# Reading a Minibinder Interface on a Four Helix Bundle Protein

Target, a four helix bundle protein from *Croceivirga radicis* (possibly one domain of it): MSSQAYSNLPVYQKSLALKDLSAAVAHYFAKDYSNYKLSRTASLRDVIANSLITDTSLIIASIENASNATCSASRARNASQINIIIRNLLSYCNGLEKDGVKEREYLNLLRFELKAFRKSFKVWRKSILK

Starting minibinder, 83 residues: MSEIEKLAEFILKIMAEIRKNGKINFSEIRKAIKEIKGFNKKDRKDFKPYLKALLRYLKRFIDDSDSDDDDIKEAIKELKKLL

Folding the sequences together gives this model.
């Protein structure tokens, strides 16, 4: 058995892909030097970039917590948290577009990965909530 | 736009083209790898998020009995060396 039983689950592998792409997109938009205001008051793009990183890390933690949980209530809470994060990630893509990001193709990459993750998440959620 | 920013954008563009066309351009991937190797170790860490994203993206295209499998596996091997 692997050191982490969940590490081979499709939902976990797709969460890693989502996290890595989200980190790249976050890094790219946070390094937009046309917005040099790295003040104590973060720009909308900086806030979204940090949220992409923290929220996708939280998805991974929630899968791990649900996989290790001993009761259905704990599994349900972690699944509900993932569901909320999925909606937040879509809002971040929409927020970047409304803020005037012209590189819509990079946001569509992220939306594509999120859609693939959501599909795997729905299958996995049914398996853990029996 | 700095050379680092141009290369980071090139990596994202490679992934966007794969999604749009359903086809991997290995000459562009090899070009990106070669150009990253030209940076010192300090500057290479700035490409880490993009390299991780590209690596994960390529893994989804590994399938049975495809001539591209060997090219994909070699690209993944080379990307891992940069991480």
């Amino acid at each position: 058995m692997s050191s982490q039983a969940y590490s081979n689950l499709p939902v976990y592998q797709k969460s890693l892909a989502l996290k890595d792409l989200s980190a790249a997109v976050a890094h790219y938009f946070a390094k937009d030097y046309s917005n040099y205001k790295l003040s104590r008051t973060a720009s909308l793009r900086d806030v979204i970039a940090n949220s992409l990183i923290t929220d996708t890390s939280l998805i991974i933690a929630s899968i791990e917590n649900a996989s290790n949980a001993t009761c259905s209530a704990s599994r349900a809470r972690n699944a509900s948290q993932i569901n909320i994060i999925i909606r937040n990630l879509l809002s971040y893509c929409n927020g970047l577009e409304k803020d005037g990001v012209k590189e819509r193709e990079y946001l569509n990459l992220l939306r594509f990965e999120l859609k693939a993750f959501r599909k795997s998440f729905k299958v996995w959620r049914k398996s853990i909530l029996k | 736009m700095s050379e680092i920013e141009k290369l980071a954008e090139f990596i994202l563009k490679i992934m966007a083209e794969i999604r749009k066309n359903g086809k991997i351009n290995f000459s562009e991937i090899r070009k990106a790898i070669k150009e990253i190797k030209g940076f010192n170790k300090k500057d290479r860490k700035d490409f880490k998020p993009y390299l991780k994203a590209l690596l994960r993206y390529l893994k989804r295209f590994i399938d049975d009995s495809d001539s591209d499998d060997d090219d994909i596996k070699e690209a993944i091997k080379e990307l891992k060396k940069l991480l």

The site is mostly helical. Its center is aromatic and nonpolar, with target residues A23, A24, V25, H27, Y28 and Y106. Toward one side lie L16, A17, D20 and L21; toward another, L109 and F112. Charged residues surround these: K14, R104, E105 and E113.

The starting binder meets this surface with helices 1 and 3. On helix 1, binder L12 rests against target Y28 and Y106, and binder R19 against L109 and F112. On helix 3, binder Y50 covers A24, H27 and Y28, while binder R56 forms a salt bridge with D20.

Every structure and every verdict below is a prediction model's opinion of the interface, not a laboratory measurement. Each mutant is compared with the template, the best design so far.

## 1. A16Y and D63R

The mutant carries A16Y on helix 1 and D63R on helix 3. It scores above the template and becomes the new one. Binder A16 touches target E105, and Y16 does the same; neither D63 nor R63 has a steady partner. The visible gains lie elsewhere: binder R19 forms a salt bridge with target E113, and binder Y57 hydrogen-bonds to it. Contacts at the mutated positions therefore don't explain the result, and the two mutations can't be separated.

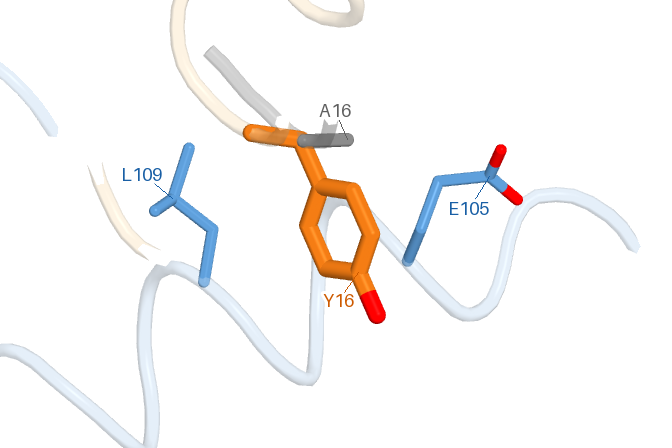
Close-up of A16Y, with the old side chain gray, the new one orange, and target residues E105 and L109 blue. Throughout, dashed lines are the polar contacts of just the one model drawn; the text follows the consensus of the predictions, so the two can differ.

## 2. L12F

The single mutation L12F changes the middle of helix 1. The mutant is predicted to bind better, so F12 enters the template. Binder L12 touches target Y28 and Y106; F12 keeps both and adds A24 and V25. A likely reason is size: the larger aromatic ring covers more of this nonpolar patch. Binder Y50 loses its hydrogen bond to target H27, but binder D46 now makes two to that residue, one from its backbone and one from its side chain.

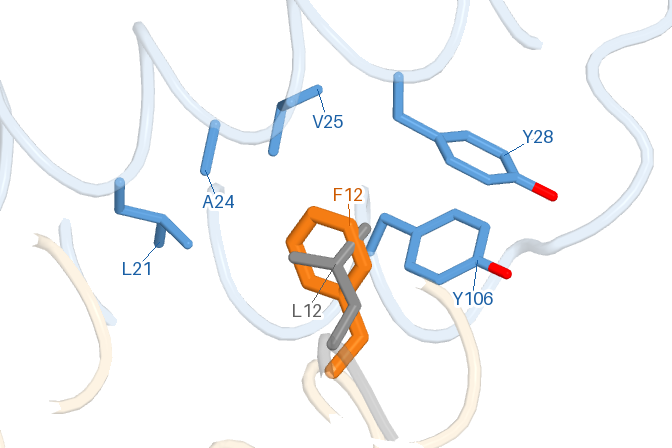
Close-up of L12F beside target residues L21, A24, V25, Y28 and Y106.

## 3. E5A and E9P

Both mutations, E5A and E9P, fall on helix 1. The mutant scores far below the template, which stays as it was. In the template, binder E5 lies against target Y28, and binder E9 hydrogen-bonds to Y28 and touches Y106, though it sits near the like-charged E103. With both changed, the model can't place the binder with confidence. Proline fits poorly inside a helix, so E9P is a plausible culprit, but E5A came with it.

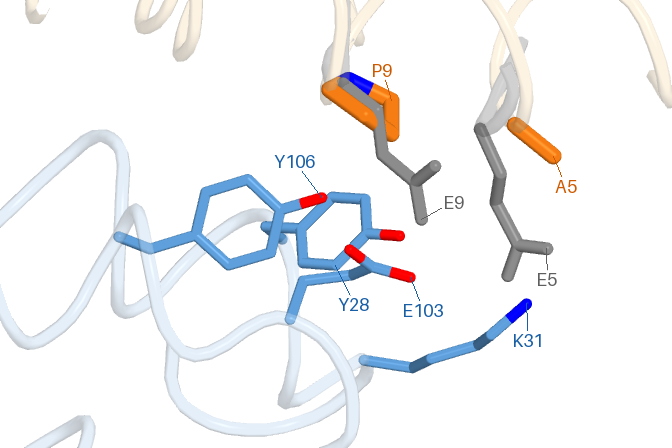
Close-up of E9P and E5A, the variant laid onto the earlier design's pose, with target residues Y28, K31, E103 and Y106.

## 4. R63K

Here R63K swaps one positive side chain for another on helix 3. The mutant scores level with the template, which is kept. By this stage binder R63 hydrogen-bonds to target Q13; K63 has no steady contact there. Binder E9 also loses its contact with target Y106. Since the charge is unchanged, the bond to Q13 probably contributes little to the prediction.

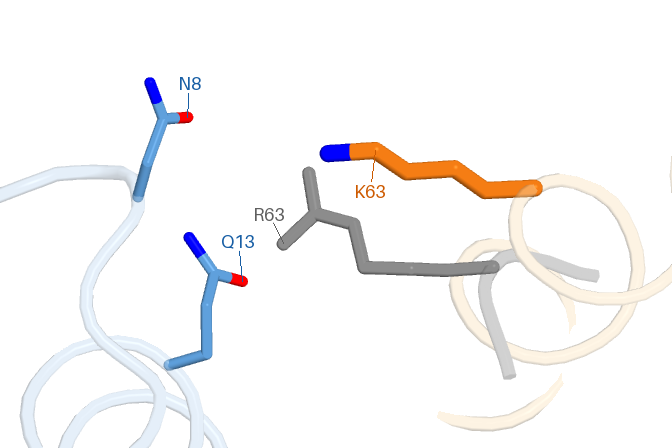
Close-up of R63K near target residues N8 and Q13.

## 5. A8L and Y50H

This mutant pairs A8L on helix 1 with Y50H on helix 3. It is expected to reduce affinity, and the template stands. Binder L8 touches target Y28 just as A8 did. At position 50 the change is greater: Y50 covers A24, H27 and Y28, whereas H50 reaches only A24. The smaller ring of histidine may cover too little of the patch, though A8L could share the blame. The side-chain hydrogen bond from binder D46 to target H27 is lost as well.

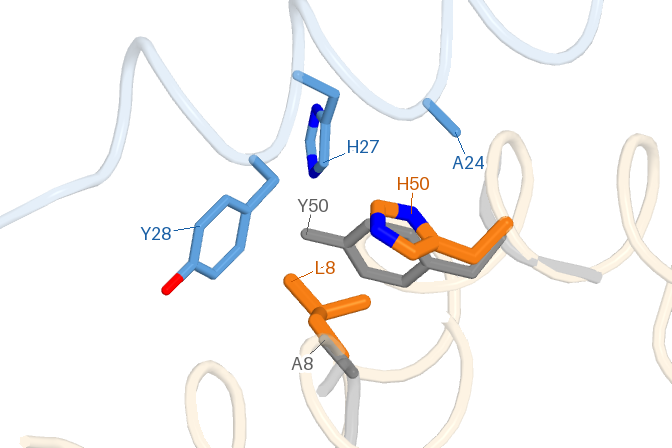
Close-up of Y50H and A8L with target residues A24, H27 and Y28.

## 6. E5H

The mutation E5H sits near the start of helix 1. The mutant is predicted to bind worse and isn't carried forward. Yet its local contacts look richer: binder H5 still touches target Y28 and adds a side-chain hydrogen bond to that residue's backbone. Binder M15 gains L109, while binder E9 loses Y106. These contacts don't explain the drop, a useful reminder that an extra hydrogen bond doesn't guarantee a better prediction.

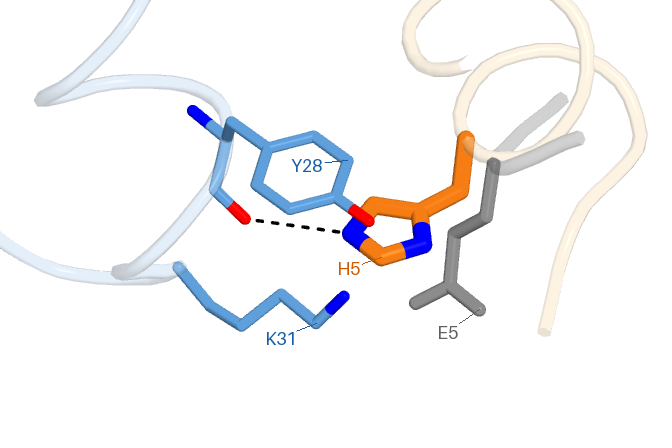
Close-up of E5H with target residues Y28 and K31.

## 7. E9G, F12I and Y50G

Three contact positions change together: E9G and F12I on helix 1, and Y50G on helix 3. The mutant scores far below the template, which remains. Before the change, binder E9 and Y50 both engage target Y28, and binder F12 spans A24, V25, Y28 and Y106. Afterward the model offers no trustworthy placement. Glycine has no side chain to cover the aromatic patch, which may well matter here, but the trio can't be divided.

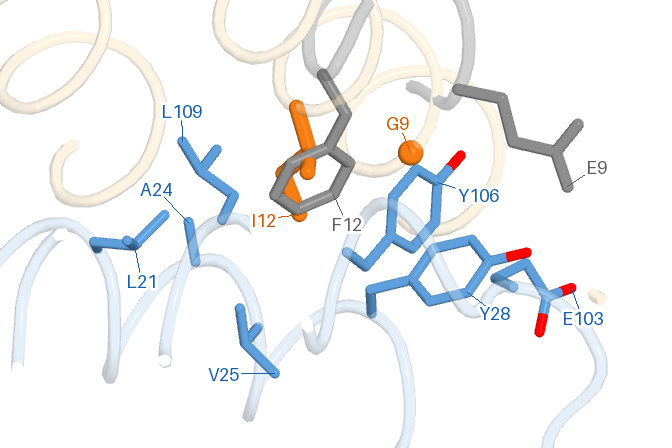
Close-up of F12I and E9G with target residues L21, A24, V25, Y28, E103, Y106 and L109.

## 8. K52R, R60L and F61W

All three mutations, K52R, R60L and F61W, lie on helix 3. The mutant scores above the template and replaces it. Binder R52 only grazes target D20, as K52 did, and position 61 faces no steady partner in either form. Binder R60 gives up a salt bridge with target E113, and L60 lightly meets Q13 and A17. Perhaps a nonpolar side chain suits A17 better than a charged one. Elsewhere, binder F12 gains L21, M15 gains L109 and Y16 gains N108. No single mutation can claim the credit.

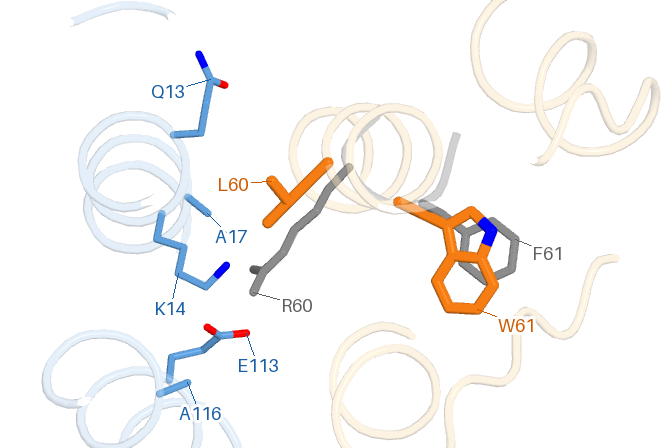
Close-up of R60L and F61W with target residues Q13, K14, A17, E113 and A116.

## 9. E9M and F12I

The pair E9M and F12I returns to the center of helix 1. The mutant scores about the same as the template, which is kept. Binder E9 loses its hydrogen bond to target Y28; M9 instead touches E103, E105 and Y106. Binder F12 reaches five target residues, L21, A24, V25, Y28 and Y106, while I12 meets only E105 and Y106. The smaller footprint would suggest a penalty, so the contacts don't account for the tie. One mutation may be offsetting the other.

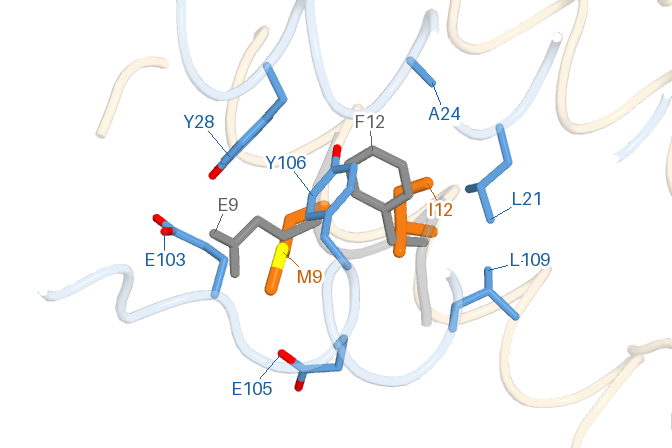
Close-up of F12I and E9M with target residues L21, A24, Y28, E103, E105, Y106 and L109.

## 10. P49Q and A53K

Neighboring turns of helix 3 change here, through P49Q and A53K. The mutant is predicted to bind far worse, and the template holds. Binder P49 sits against target H27, and binder A53 against D20. The mutant has no reliable placement. Lysine's charge should suit D20, so its bulk is the likelier problem where a small alanine had fitted, but P49Q may contribute too.

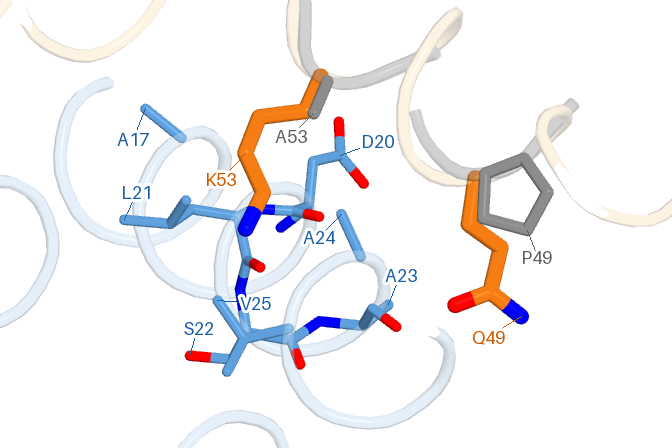
Close-up of A53K and P49Q, the variant laid onto the earlier design's pose, with target residues A17, D20, L21, S22, A23, A24 and V25.

## 11. E5K and D46E

This mutant reverses a charge with E5K on helix 1 and lengthens an acid with D46E on helix 3. It scores level with the template, which doesn't change. Binder E5 touches target Y28 but lies near D32, also negative; K5 keeps Y28 and adds a side-chain hydrogen bond to its backbone. Binder E46 retains both hydrogen bonds to H27 but loses D46's salt bridge with K31. Relief from repulsion at one position may balance the lost charge pair at the other.

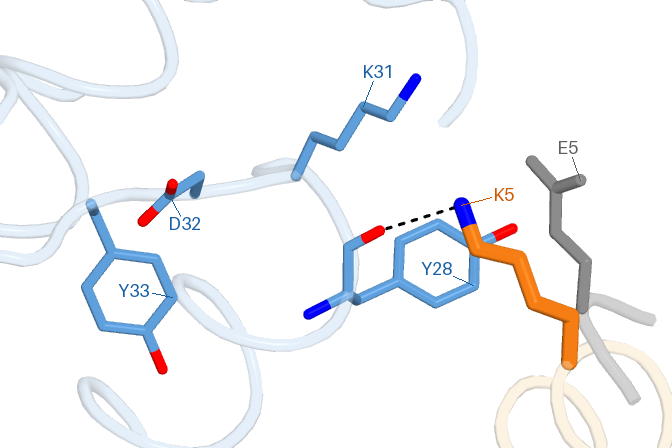
Close-up of E5K with target residues Y28, K31, D32 and Y33.

## 12. Y16A and D46Q

The mutations are Y16A on helix 1, which restores the starting residue, and D46Q on helix 3. The mutant is expected to enhance affinity and becomes the template. Binder Y16 touches target N108, L109 and F112; A16 touches only E105. Binder Q46 keeps the backbone hydrogen bond to H27 but loses the side-chain one and the salt bridge with K31. Meanwhile, binder K20 gains a salt bridge with E105, perhaps because the smaller A16 leaves it room. Since A16Y first arrived alongside D63R, the earlier gain never proved that tyrosine was better here.

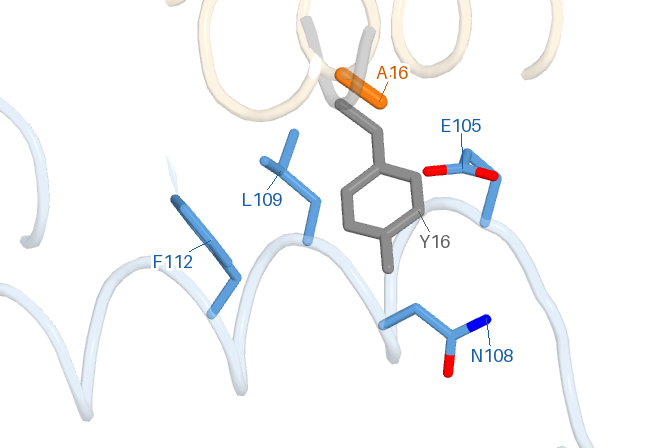
Close-up of Y16A with target residues E105, N108, L109 and F112.

## 13. I4L

The mutation I4L exchanges two nonpolar side chains of equal size near the start of helix 1. The mutant scores about the same as the template, so I4 stays. Binder I4 has no steady partner, while L4 touches target K31. Binder Q46 also gains a side-chain hydrogen bond to H27. Such a conservative swap at the edge probably alters too little to shift the prediction.

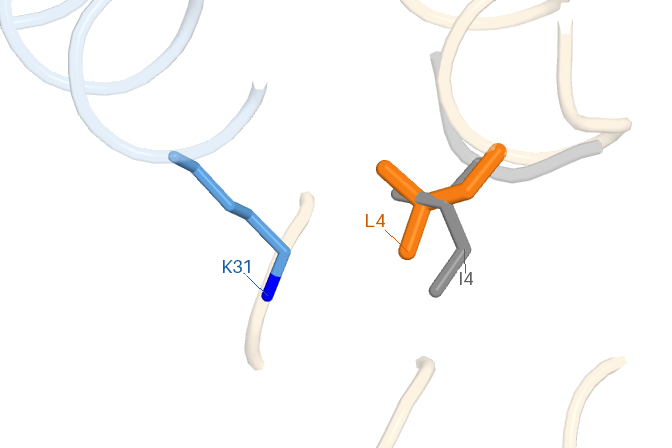
Close-up of I4L with target residue K31.

## 14. M15I

Another nonpolar exchange, M15I, falls on helix 1. The mutant matches the template, which is retained. Binder M15 makes slight contact with target L21 and L109; I15 settles against L109 alone. Binder K20 loses its salt bridge with E105, and binder Y57 loses L109. Both side chains are nonpolar and suit L109, which may be why the prediction holds steady.

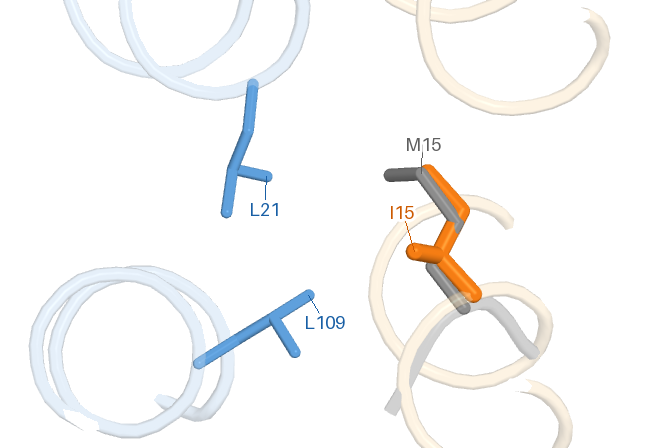
Close-up of M15I with target residues L21 and L109.

## 15. F47L, Y50F and R56A

Helix 3 takes three mutations: F47L, Y50F and R56A. The mutant scores below the template, which continues. Position 47 has no steady target contact in either form. Binder F50 keeps all of Y50's partners, A24, H27 and Y28, and adds Y33. Binder R56 had touched L16, A17 and D20 and formed a salt bridge with D20; A56 keeps only A17. Loss of that charge pair is the likeliest reason, though the three mutations weren't tested apart.

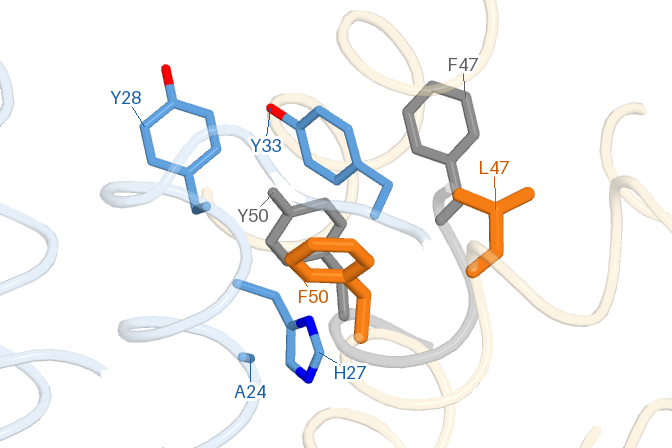
Close-up of Y50F and F47L with target residues A24, H27, Y28 and Y33.

## 16. F12M, K13A and A53G

This mutant combines F12M and K13A on helix 1 with A53G on helix 3. It is predicted to bind worse, leaving the template in place. Binder F12 spans L21, A24, V25, Y28 and Y106, while M12 keeps only Y106. Position 13 makes marginal contact before and after, and G53 meets D20 more weakly than A53 did. Binder E9 also loses its salt bridge with target R104. The shrunken nonpolar contact at position 12 is a reasonable suspect, not a proven one.

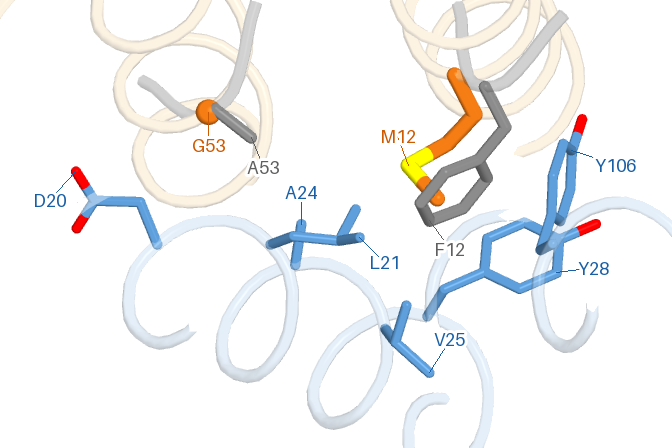
Close-up of F12M and A53G with target residues D20, L21, A24, V25, Y28 and Y106.

## 17. E5Y, P49L and R52Q

The mutations are E5Y on helix 1, and P49L and R52Q on helix 3. The mutant scores far below the template, which survives. In the template, binder E5 lies against target Y28, P49 against A24 and H27, and R52 at the fringe of D20. The mutant's placement is too uncertain to interpret, so no new contacts can be compared and the cause stays open.

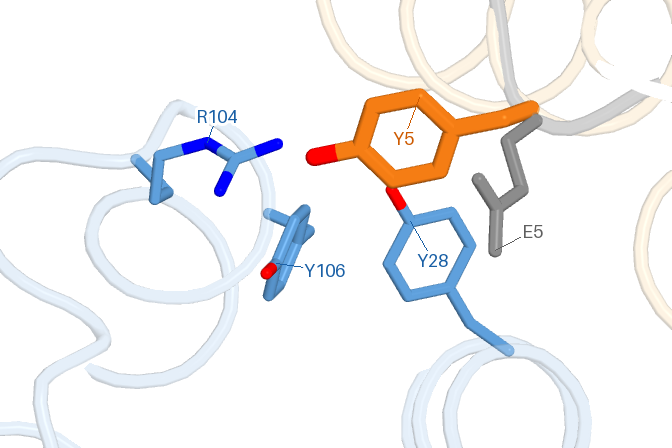
Close-up of E5Y, the variant laid onto the earlier design's pose, with target residues Y28, R104 and Y106.

## 18. E5S, E9M and F12Y

Helix 1 changes at three contact positions: E5S, E9M and F12Y. The mutant is predicted to bind far worse, and the template is kept. The binder now sits elsewhere on the target: S5 hydrogen-bonds to the backbone of L44, M9 touches L38, and Y12 meets S51, T54 and D55, with a hydrogen bond to D55. The contacts E5, E9 and F12 made around target Y28 are gone. Tyrosine's added polarity may suit the original nonpolar patch less well than phenylalanine, but the trio leaves this unsettled.

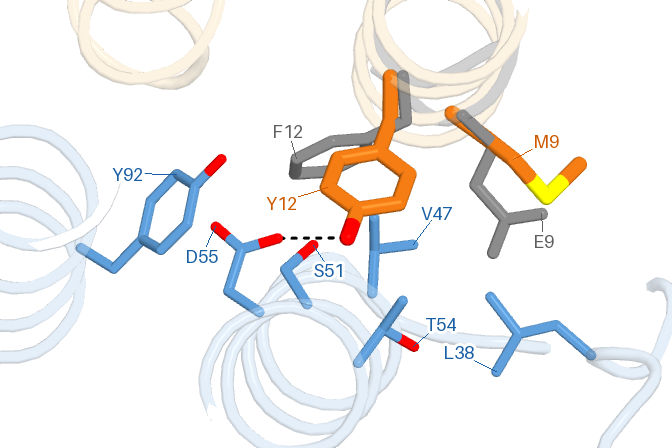
Close-up of F12Y and E9M, the old binder laid onto the new pose, with target residues L38, V47, S51, T54, D55 and Y92.

## 19. E9K and E17I

Both mutations, E9K and E17I, lie on helix 1. The mutant scores level with the template, which is unchanged. Binder E9 hydrogen-bonds to target Y28 and pairs with R104; K9 still touches Y28 and Y106 but forms its salt bridge with E103 instead. Position 17 has no steady contact either way. One charge pair replaces another, which may explain the tie, even though binder K20 loses its salt bridge with E105.

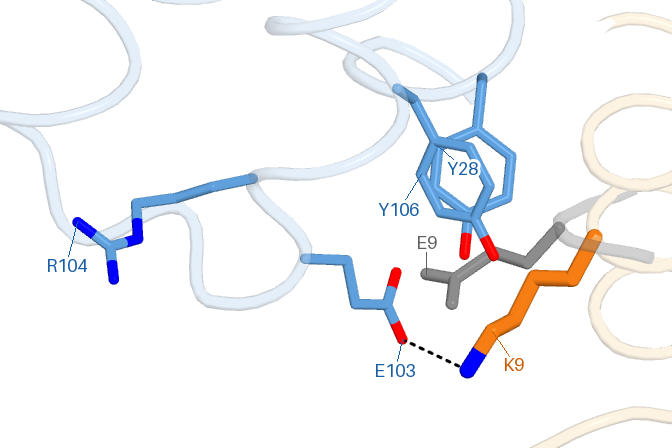
Close-up of E9K with target residues Y28, E103, R104 and Y106.

## The final design

The best design is the template set by Y16A and D46Q. It differs from the start by L12F, D46Q, K52R, R60L, F61W and D63R, and is predicted to bind far better.

Final design: MSEIEKLAEFIFKIMAEIRKNGKINFSEIRKAIKEIKGFNKKDRKQFKPYLRALLRYLKLWIRDSDSDDDDIKEAIKELKKLL

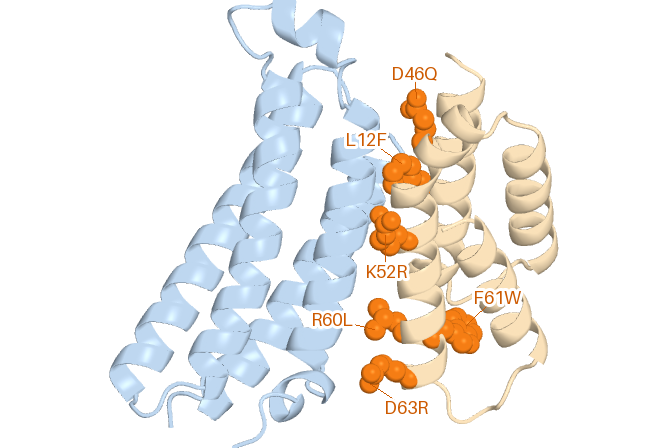
The whole final complex, with the target pale blue, the binder pale orange, and side chains that differ from the start shown as orange spheres.

## What this target wants from a binder

The predictions favor a large nonpolar aromatic at binder position 12, against target L21, A24, V25, Y28 and Y106. L12F is the clearest evidence, because it was tested alone. Methionine and tyrosine appear there only in weaker combinations, while isoleucine once tied alongside E9M.

Position 50 also favors an aromatic ring broad enough to cover A24, H27 and Y28. Histidine and glycine both occur in weaker mutants; phenylalanine keeps the contacts, but its own effect is untested.

Charge matters at the rim. Arginine at position 56 suits target D20, and the mutant lacking it scores lower, though two other mutations came with it. Binder R19 and K20 face E113 and E105, a sensible match never tested by changing them. Position 63 accepts either arginine or lysine.

Near D20, a small alanine at position 53 looks safest: lysine and glycine both appear in weaker mutants, again in company. P49 is likewise best left alone, since both mutants that change it lose a reliable placement.

Position 9 is more forgiving. Methionine and lysine can each appear there without a predicted loss, but proline and glycine, which disfavor helices, appear only in mutants that fare far worse. At position 5, histidine alone lowers the prediction despite an added hydrogen bond, so glutamate remains the safer choice. Leucine at 60 and glutamine at 46 belong to improved combinations, but neither has earned separate credit.

Overall, the predictions favor broad aromatic cover over the target's nonpolar center, positive charge near its acids, and intact helices beneath both.